Designing a minibinder against a TetR/AcrR family regulator

The target is a TetR/AcrR family transcriptional regulator from Micrococcales.

Target sequence: MTGADSRYHHGDLSMTLVESAVRMLATDGDADLSIRAVARAAGVSSAAPYRHFPDRSALLAAVAAAGFGELMTVLRATCPEPSGRTDIGDLAVAYVRFATERPGLFRVMFAEGGQRGSATRREATAVVHEYLDAGVRRWLGIEDPGTVTTGLWALVHGMACLYTYENLEPADAEDMAQRVRDTVDAVLTVDGR

Starting binder sequence: MSEEIIEFVIKGLAKGLKDVEEAERDVDDDDPEFARQLREAIRQLRRVIRRFRRLLEERRRRR

All structures and binding outcomes here are computed predictions, not measurements.

The first step applies D19F/A41N to the starting binder, and the predicted effect is strongly positive. On the binder's first helix, D19 lies against the target's H157 and hydrogen bonds to it. F19 gives up that bond but stays against H157 and also reaches the target's F110. On the second helix, A41 rests on the target's T150, and N41 keeps this contact while its amide adds a hydrogen bond. An aromatic ring plausibly suits a patch of other rings, as an amide suits a threonine, but the swaps arrive together and neither can claim the gain alone. Both are carried forward, and this design becomes the reference, the best so far, on which new swaps are made and judged.

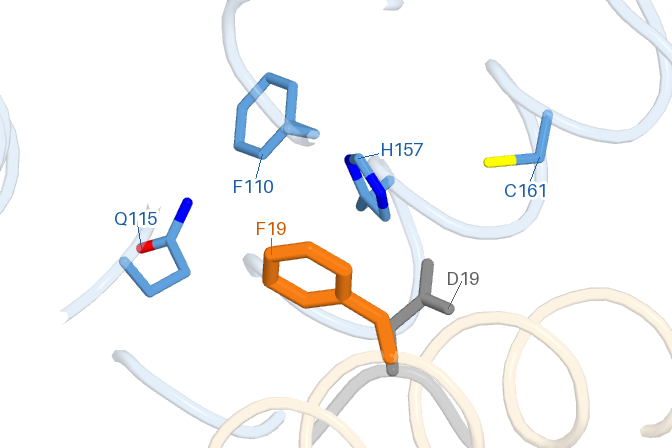
D19F beside target residues F110, Q115, H157 and C161, with the old side chain in gray, the new one in orange and the target's residues in blue. These views use one predicted model apiece and draw its polar contacts as dashes; the text counts only contacts that most of the models share.

Next comes G12H, which leaves predicted affinity far lower. G12, on the first helix, only grazes the target's A154, L155, G158, M159 and L162. With histidine there, the binder can no longer be placed reliably on the target, so there are no new contacts to read. A glycine with so many near neighbours often marks a close approach between helices, and the likely trouble is that an imidazole ring does not fit. The swap is dropped.

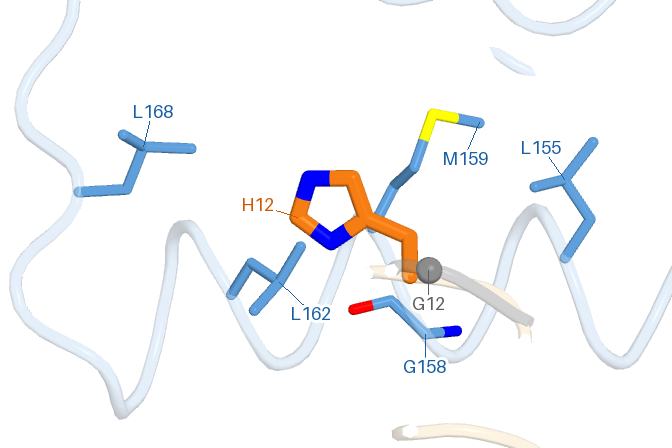
G12H overlaid on the earlier design's pose, among target residues L155, G158, M159 and L162.

With K15G/D26Q, both on the first helix, the design comes out behind in the prediction. The binder's K15 runs along the target's G158 and L162 and ends in a salt bridge with E166, whereas glycine retains only a faint touch on G158. Binder position 26 lies against the target's R116 as either aspartate or glutamine. Losing the lysine's hydrocarbon stem and charged tip is the more visible explanation, although removing a negative charge beside an arginine may also cost something. The reference stands.

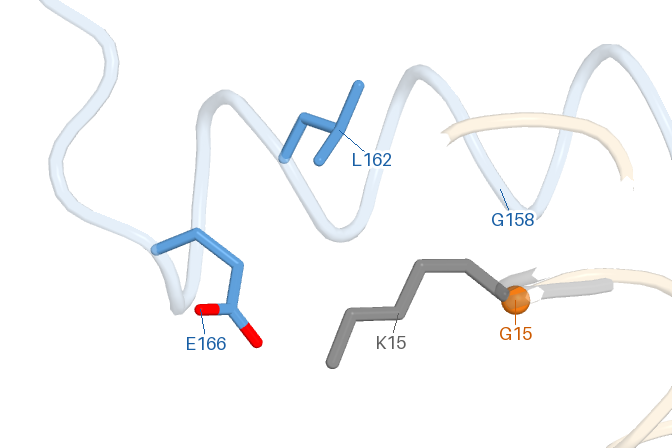
K15G with target residues G158, L162 and E166.

The pair L13P/D26L makes the modelled interaction much weaker. In the reference, binder L13 meets the target's L155 and binder D26 meets its R116; the variant has no dependable bound arrangement. Proline lacks the backbone NH that a helix needs for hydrogen bonding, so it may distort the first helix. Leucine is also a less natural partner for arginine than aspartate is. The effects cannot be separated, and neither swap is kept.

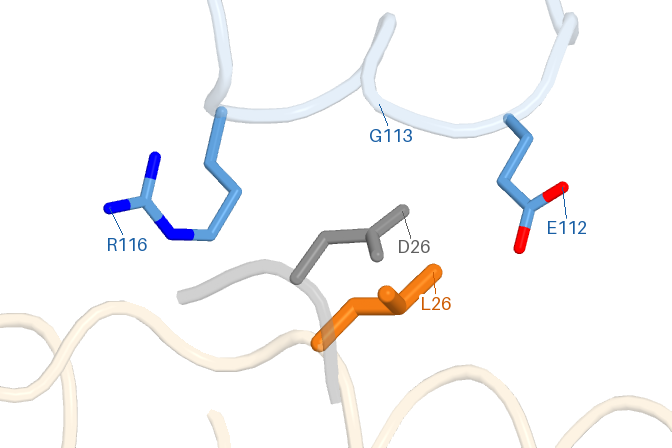
D26L superimposed on the earlier design's pose, near target residues E112, G113 and R116.

For L13F/F52A, the predicted effect is strongly negative. Beforehand, binder L13 touches the target's L155, and F52 on the second helix covers the target's V187 and V190. Afterwards, the binder's position is uncertain. Alanine would strip away most of the hydrophobic surface that meets those valines, while phenylalanine at 13 asks for room for a larger, stiffer side chain. This step alone cannot say which matters, and both are discarded.

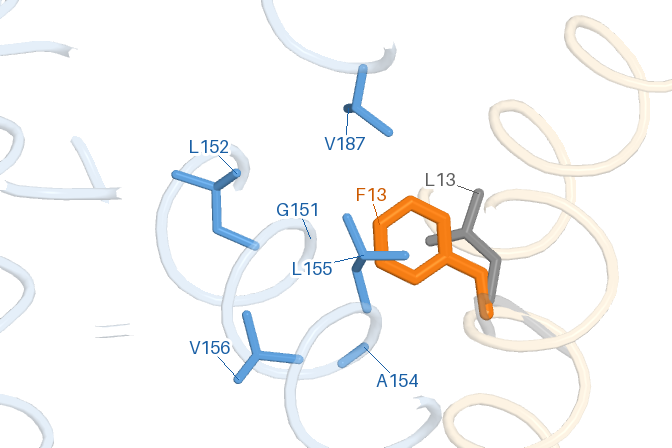
L13F laid over the earlier design's pose, with target residues including G151, A154, L155 and V187.

L13P/V27Q comes out far behind in the prediction, with no trustworthy placement of the binder. V27 sits in a binder loop and makes no lasting contact with the target, whereas L13 supplies the contact with the target's L155. Both variants containing P13 fare badly, which makes a disrupted first helix the simplest inference, though neither tests proline on its own. The reference is unchanged.

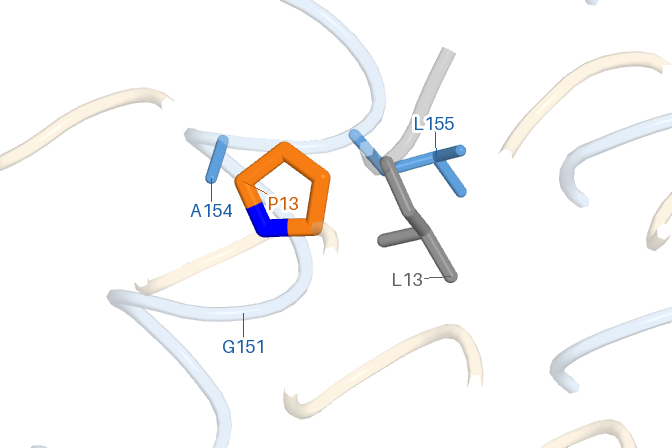
L13P beside target residues G151, A154 and L155.

After V9I/F19Y, predicted affinity is much lower. Both positions are on the first helix, where V9 nestles against the target's T183 and V187 and F19 against its F110 and H157. The swaps add only a carbon and a hydroxyl group, respectively, yet no convincing complex emerges. One site may be too snug for extra bulk, or the hydroxyl may lack a partner, but the contacts do not settle it. Even conservative swaps can be costly, and these are left behind.

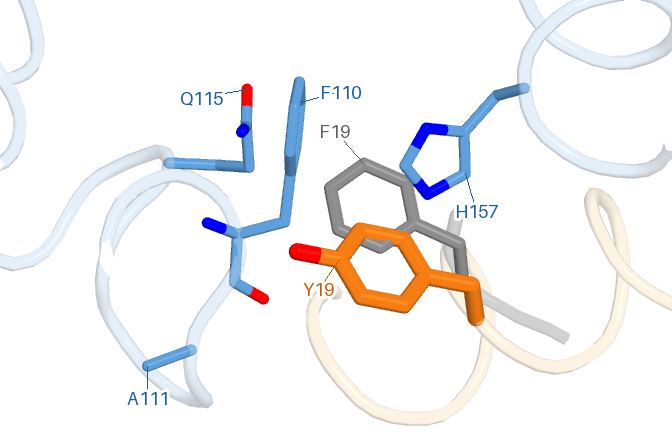
F19Y overlaid on the earlier design's pose, with target residues F110, A111, Q115 and H157.

The next step is F8K/Q44N, and the modelled interaction gets far weaker. F8, on the first helix, is surrounded by the target's M159, L162, Y163, L168, R179 and T183, while Q44, on the second, leans on its T147. The variant cannot be positioned with confidence. Lysine would put a positive charge into a largely hydrophobic pocket with an arginine nearby, so it is the likelier cause, although shortening residue 44 may contribute. Neither swap goes forward.

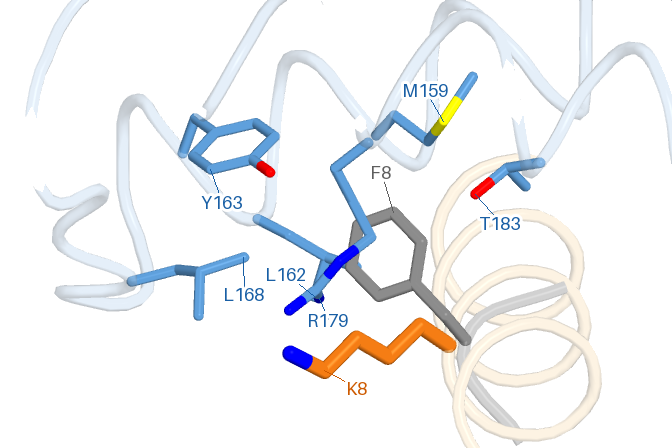
F8K superimposed on the earlier design's pose, among target residues M159, L162, Y163, L168, R179 and T183.

With I5T/V48M, the design comes out far ahead in the prediction. On the first helix, I5 skims the target's R179, D182, T183 and A186, and the smaller, more polar T5 skims just D182 and A186. On the second, V48 has no consistent partner, but the longer, flexible M48 reaches the target's V190 and D191.

Other contacts shift too. Binder Q37 now meets target G146, binder F52 extends to target A186, and binder N41 moves its hydrogen bond from target T150 to the backbone of T147. Meanwhile, the binder's D26 and Q44 lose their hold on the target's R116 and T147, respectively. Methionine's reach is an attractive explanation, but threonine or the wider readjustment could matter as well. Both swaps enter the new reference.

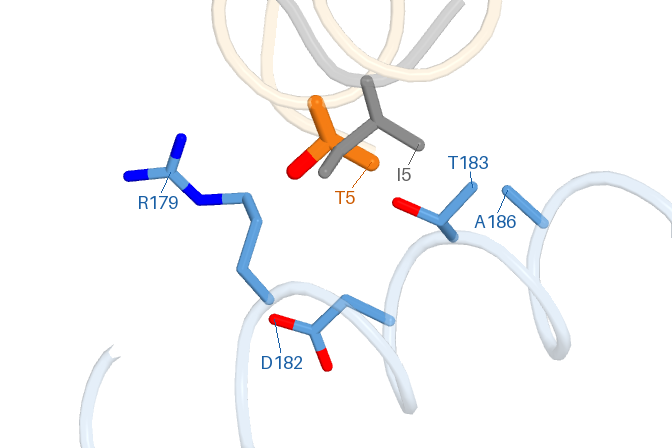
I5T with target residues R179, D182, T183 and A186.

L13F now returns by itself, and predicted affinity is about the same. Like leucine, F13 contacts the target's L155, and it adds V187. Elsewhere, a salt bridge between binder R51 and target D191 is among the gains, while the hydrogen bond from binder N41 to the target's T147 backbone is among the losses, so the changes may cancel. This tolerance points toward F52A as the problem in L13F/F52A, with the caution that the reference has changed since then. L13 stays.

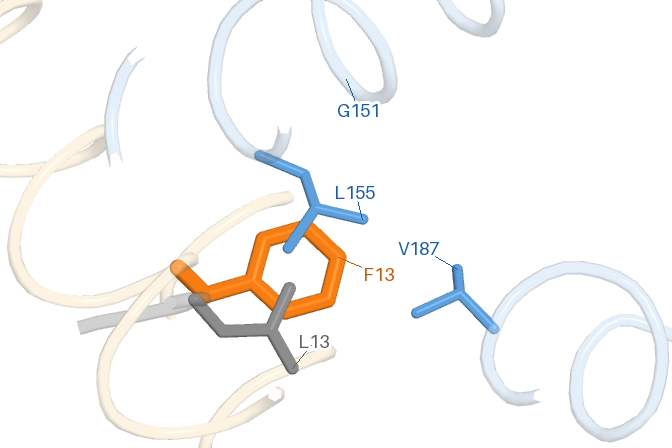
L13F beside target residues G151, L155 and V187.

The predicted effect of K15N/G16I, at adjacent positions on the first helix, is strongly negative. In the reference, K15 lies along the target's G158 and L162 and pairs with its E166, and G16 brushes its A154 and G158. The variant yields no reliable binding geometry. Asparagine is too short to copy the lysine and has no charge, while branched isoleucine probably crowds the target helix. The loss exceeds that of K15G/D26Q, which hints at a role for crowding at 16 without proving it. Both swaps are dropped.

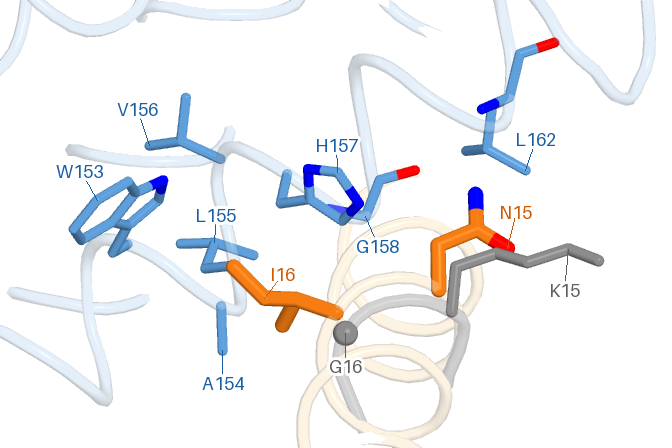
K15N/G16I laid over the earlier design's pose, with target residues including A154, H157, G158 and L162.

E22Q comes out roughly level in the prediction. E22, on the first helix, holds a negative charge near the target's E112, and neutral Q22 makes only glancing contact with that residue. Removing a repulsion might be expected to help, but perhaps water already screens these charges or the side chains can turn apart. The reference keeps E22.

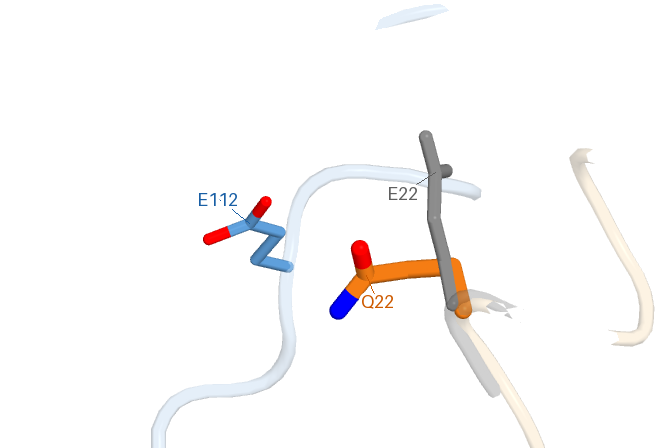
E22Q next to target residue E112.

With G12A, the modelled interaction gets stronger. Glycine makes only marginal contact with the target's L155, G158, M159 and L162, whereas alanine's methyl group settles against M159. Binder N41 also gains packing against target T147. Taken with G12H, this suggests a small cavity that has room for a methyl but not a ring. Alanine also favors helix formation more than glycine does, which may help. A12 joins the reference.

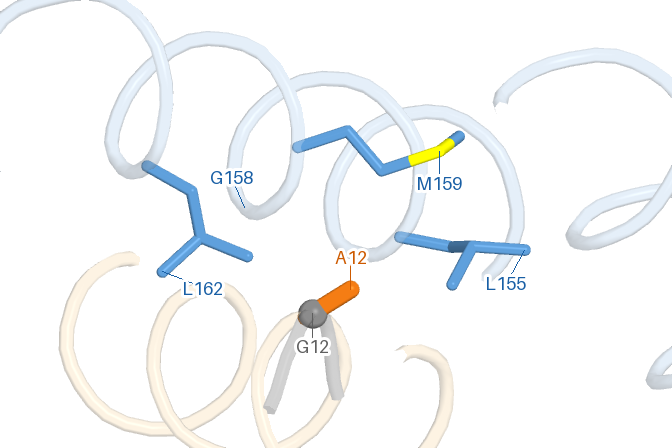
G12A among target residues L155, G158, M159 and L162.

K15H/E40D leaves predicted affinity essentially unchanged. H15 covers the same target residues as the lysine, G158, C161, L162 and E166, with a hydrogen bond to E166 in place of the salt bridge. On the second helix, E40 scarcely reaches the target's T147, and the shorter D40 has no persistent contact. Binder F19 picks up target A154, without an evident net benefit. The pair is not adopted.

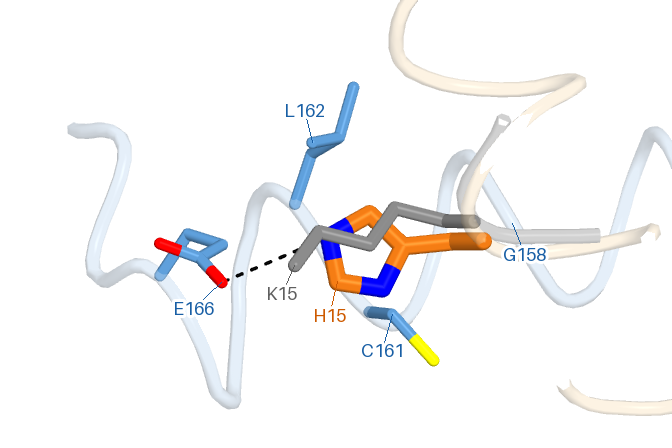
K15H with target residues G158, C161, L162 and E166.

For K15H alone, the predicted effect is again neutral. Histidine once more preserves the lysine's packing and hydrogen bonds to the target's E166, so E40D does not seem to have hidden a gain or a loss. Binder position 15 appears to need enough size to cover this surface and a polar group that reaches E166, but not necessarily a salt bridge. That also fits the poorer variants containing glycine or asparagine here. K15 is retained.

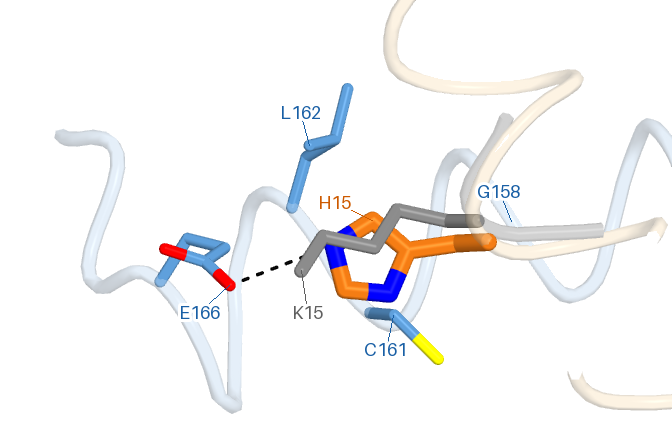
K15H as a single swap, facing target residues G158, C161, L162 and E166.

The best design overall carries I5T/G12A/D19F/A41N/V48M. It comes out far ahead of the starting binder in the prediction, and its interface is modelled with confidence.

Final binder sequence: MSEETIEFVIKALAKGLKFVEEAERDVDDDDPEFARQLRENIRQLRRMIRRFRRLLEERRRRR

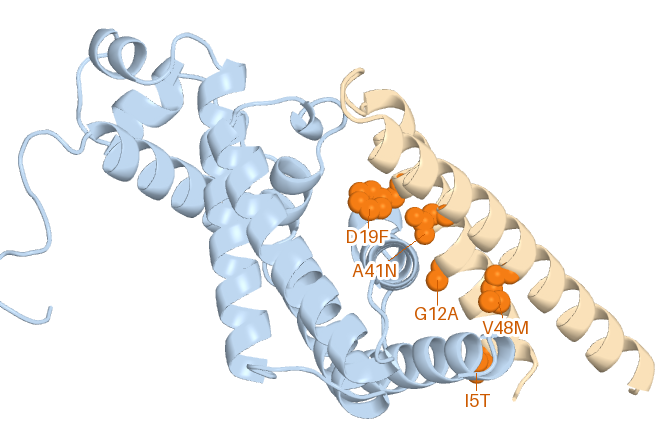
The whole final complex, with the target in pale blue, the binder in pale orange and the side chains that differ from the start as orange spheres.

Against this target, the predictions favor a closely fitted, mostly hydrophobic face on the binder's first helix. F8 fills the pocket around the target's M159, L162, Y163 and L168, V9 meets its T183 and V187, and leucine or phenylalanine at 13 covers its L155. Binder position 12 does best with alanine, the only gain traced to a single swap, and position 16 probably needs to stay small. The favored designs also place phenylalanine at 19 against the target's F110 and H157, and lysine or histidine at 15 within reach of its E166.

On the second helix, the predictions favor designs with large hydrophobic side chains, M48 and F52, around the target's V190, and with N41 hydrogen bonding near its T147 and T150. The final model also has salt bridges from binder E4 to target R179 and from binder D26 to target R116, though their individual worth is untested, while neutralizing binder E22 makes little difference. The clearest thing to avoid is bulk at binder position 12. Paired swaps add warnings against bulk at 16, proline at 13, charge at 8, cutting back 15 or 52, and enlarging 9 and 19 together.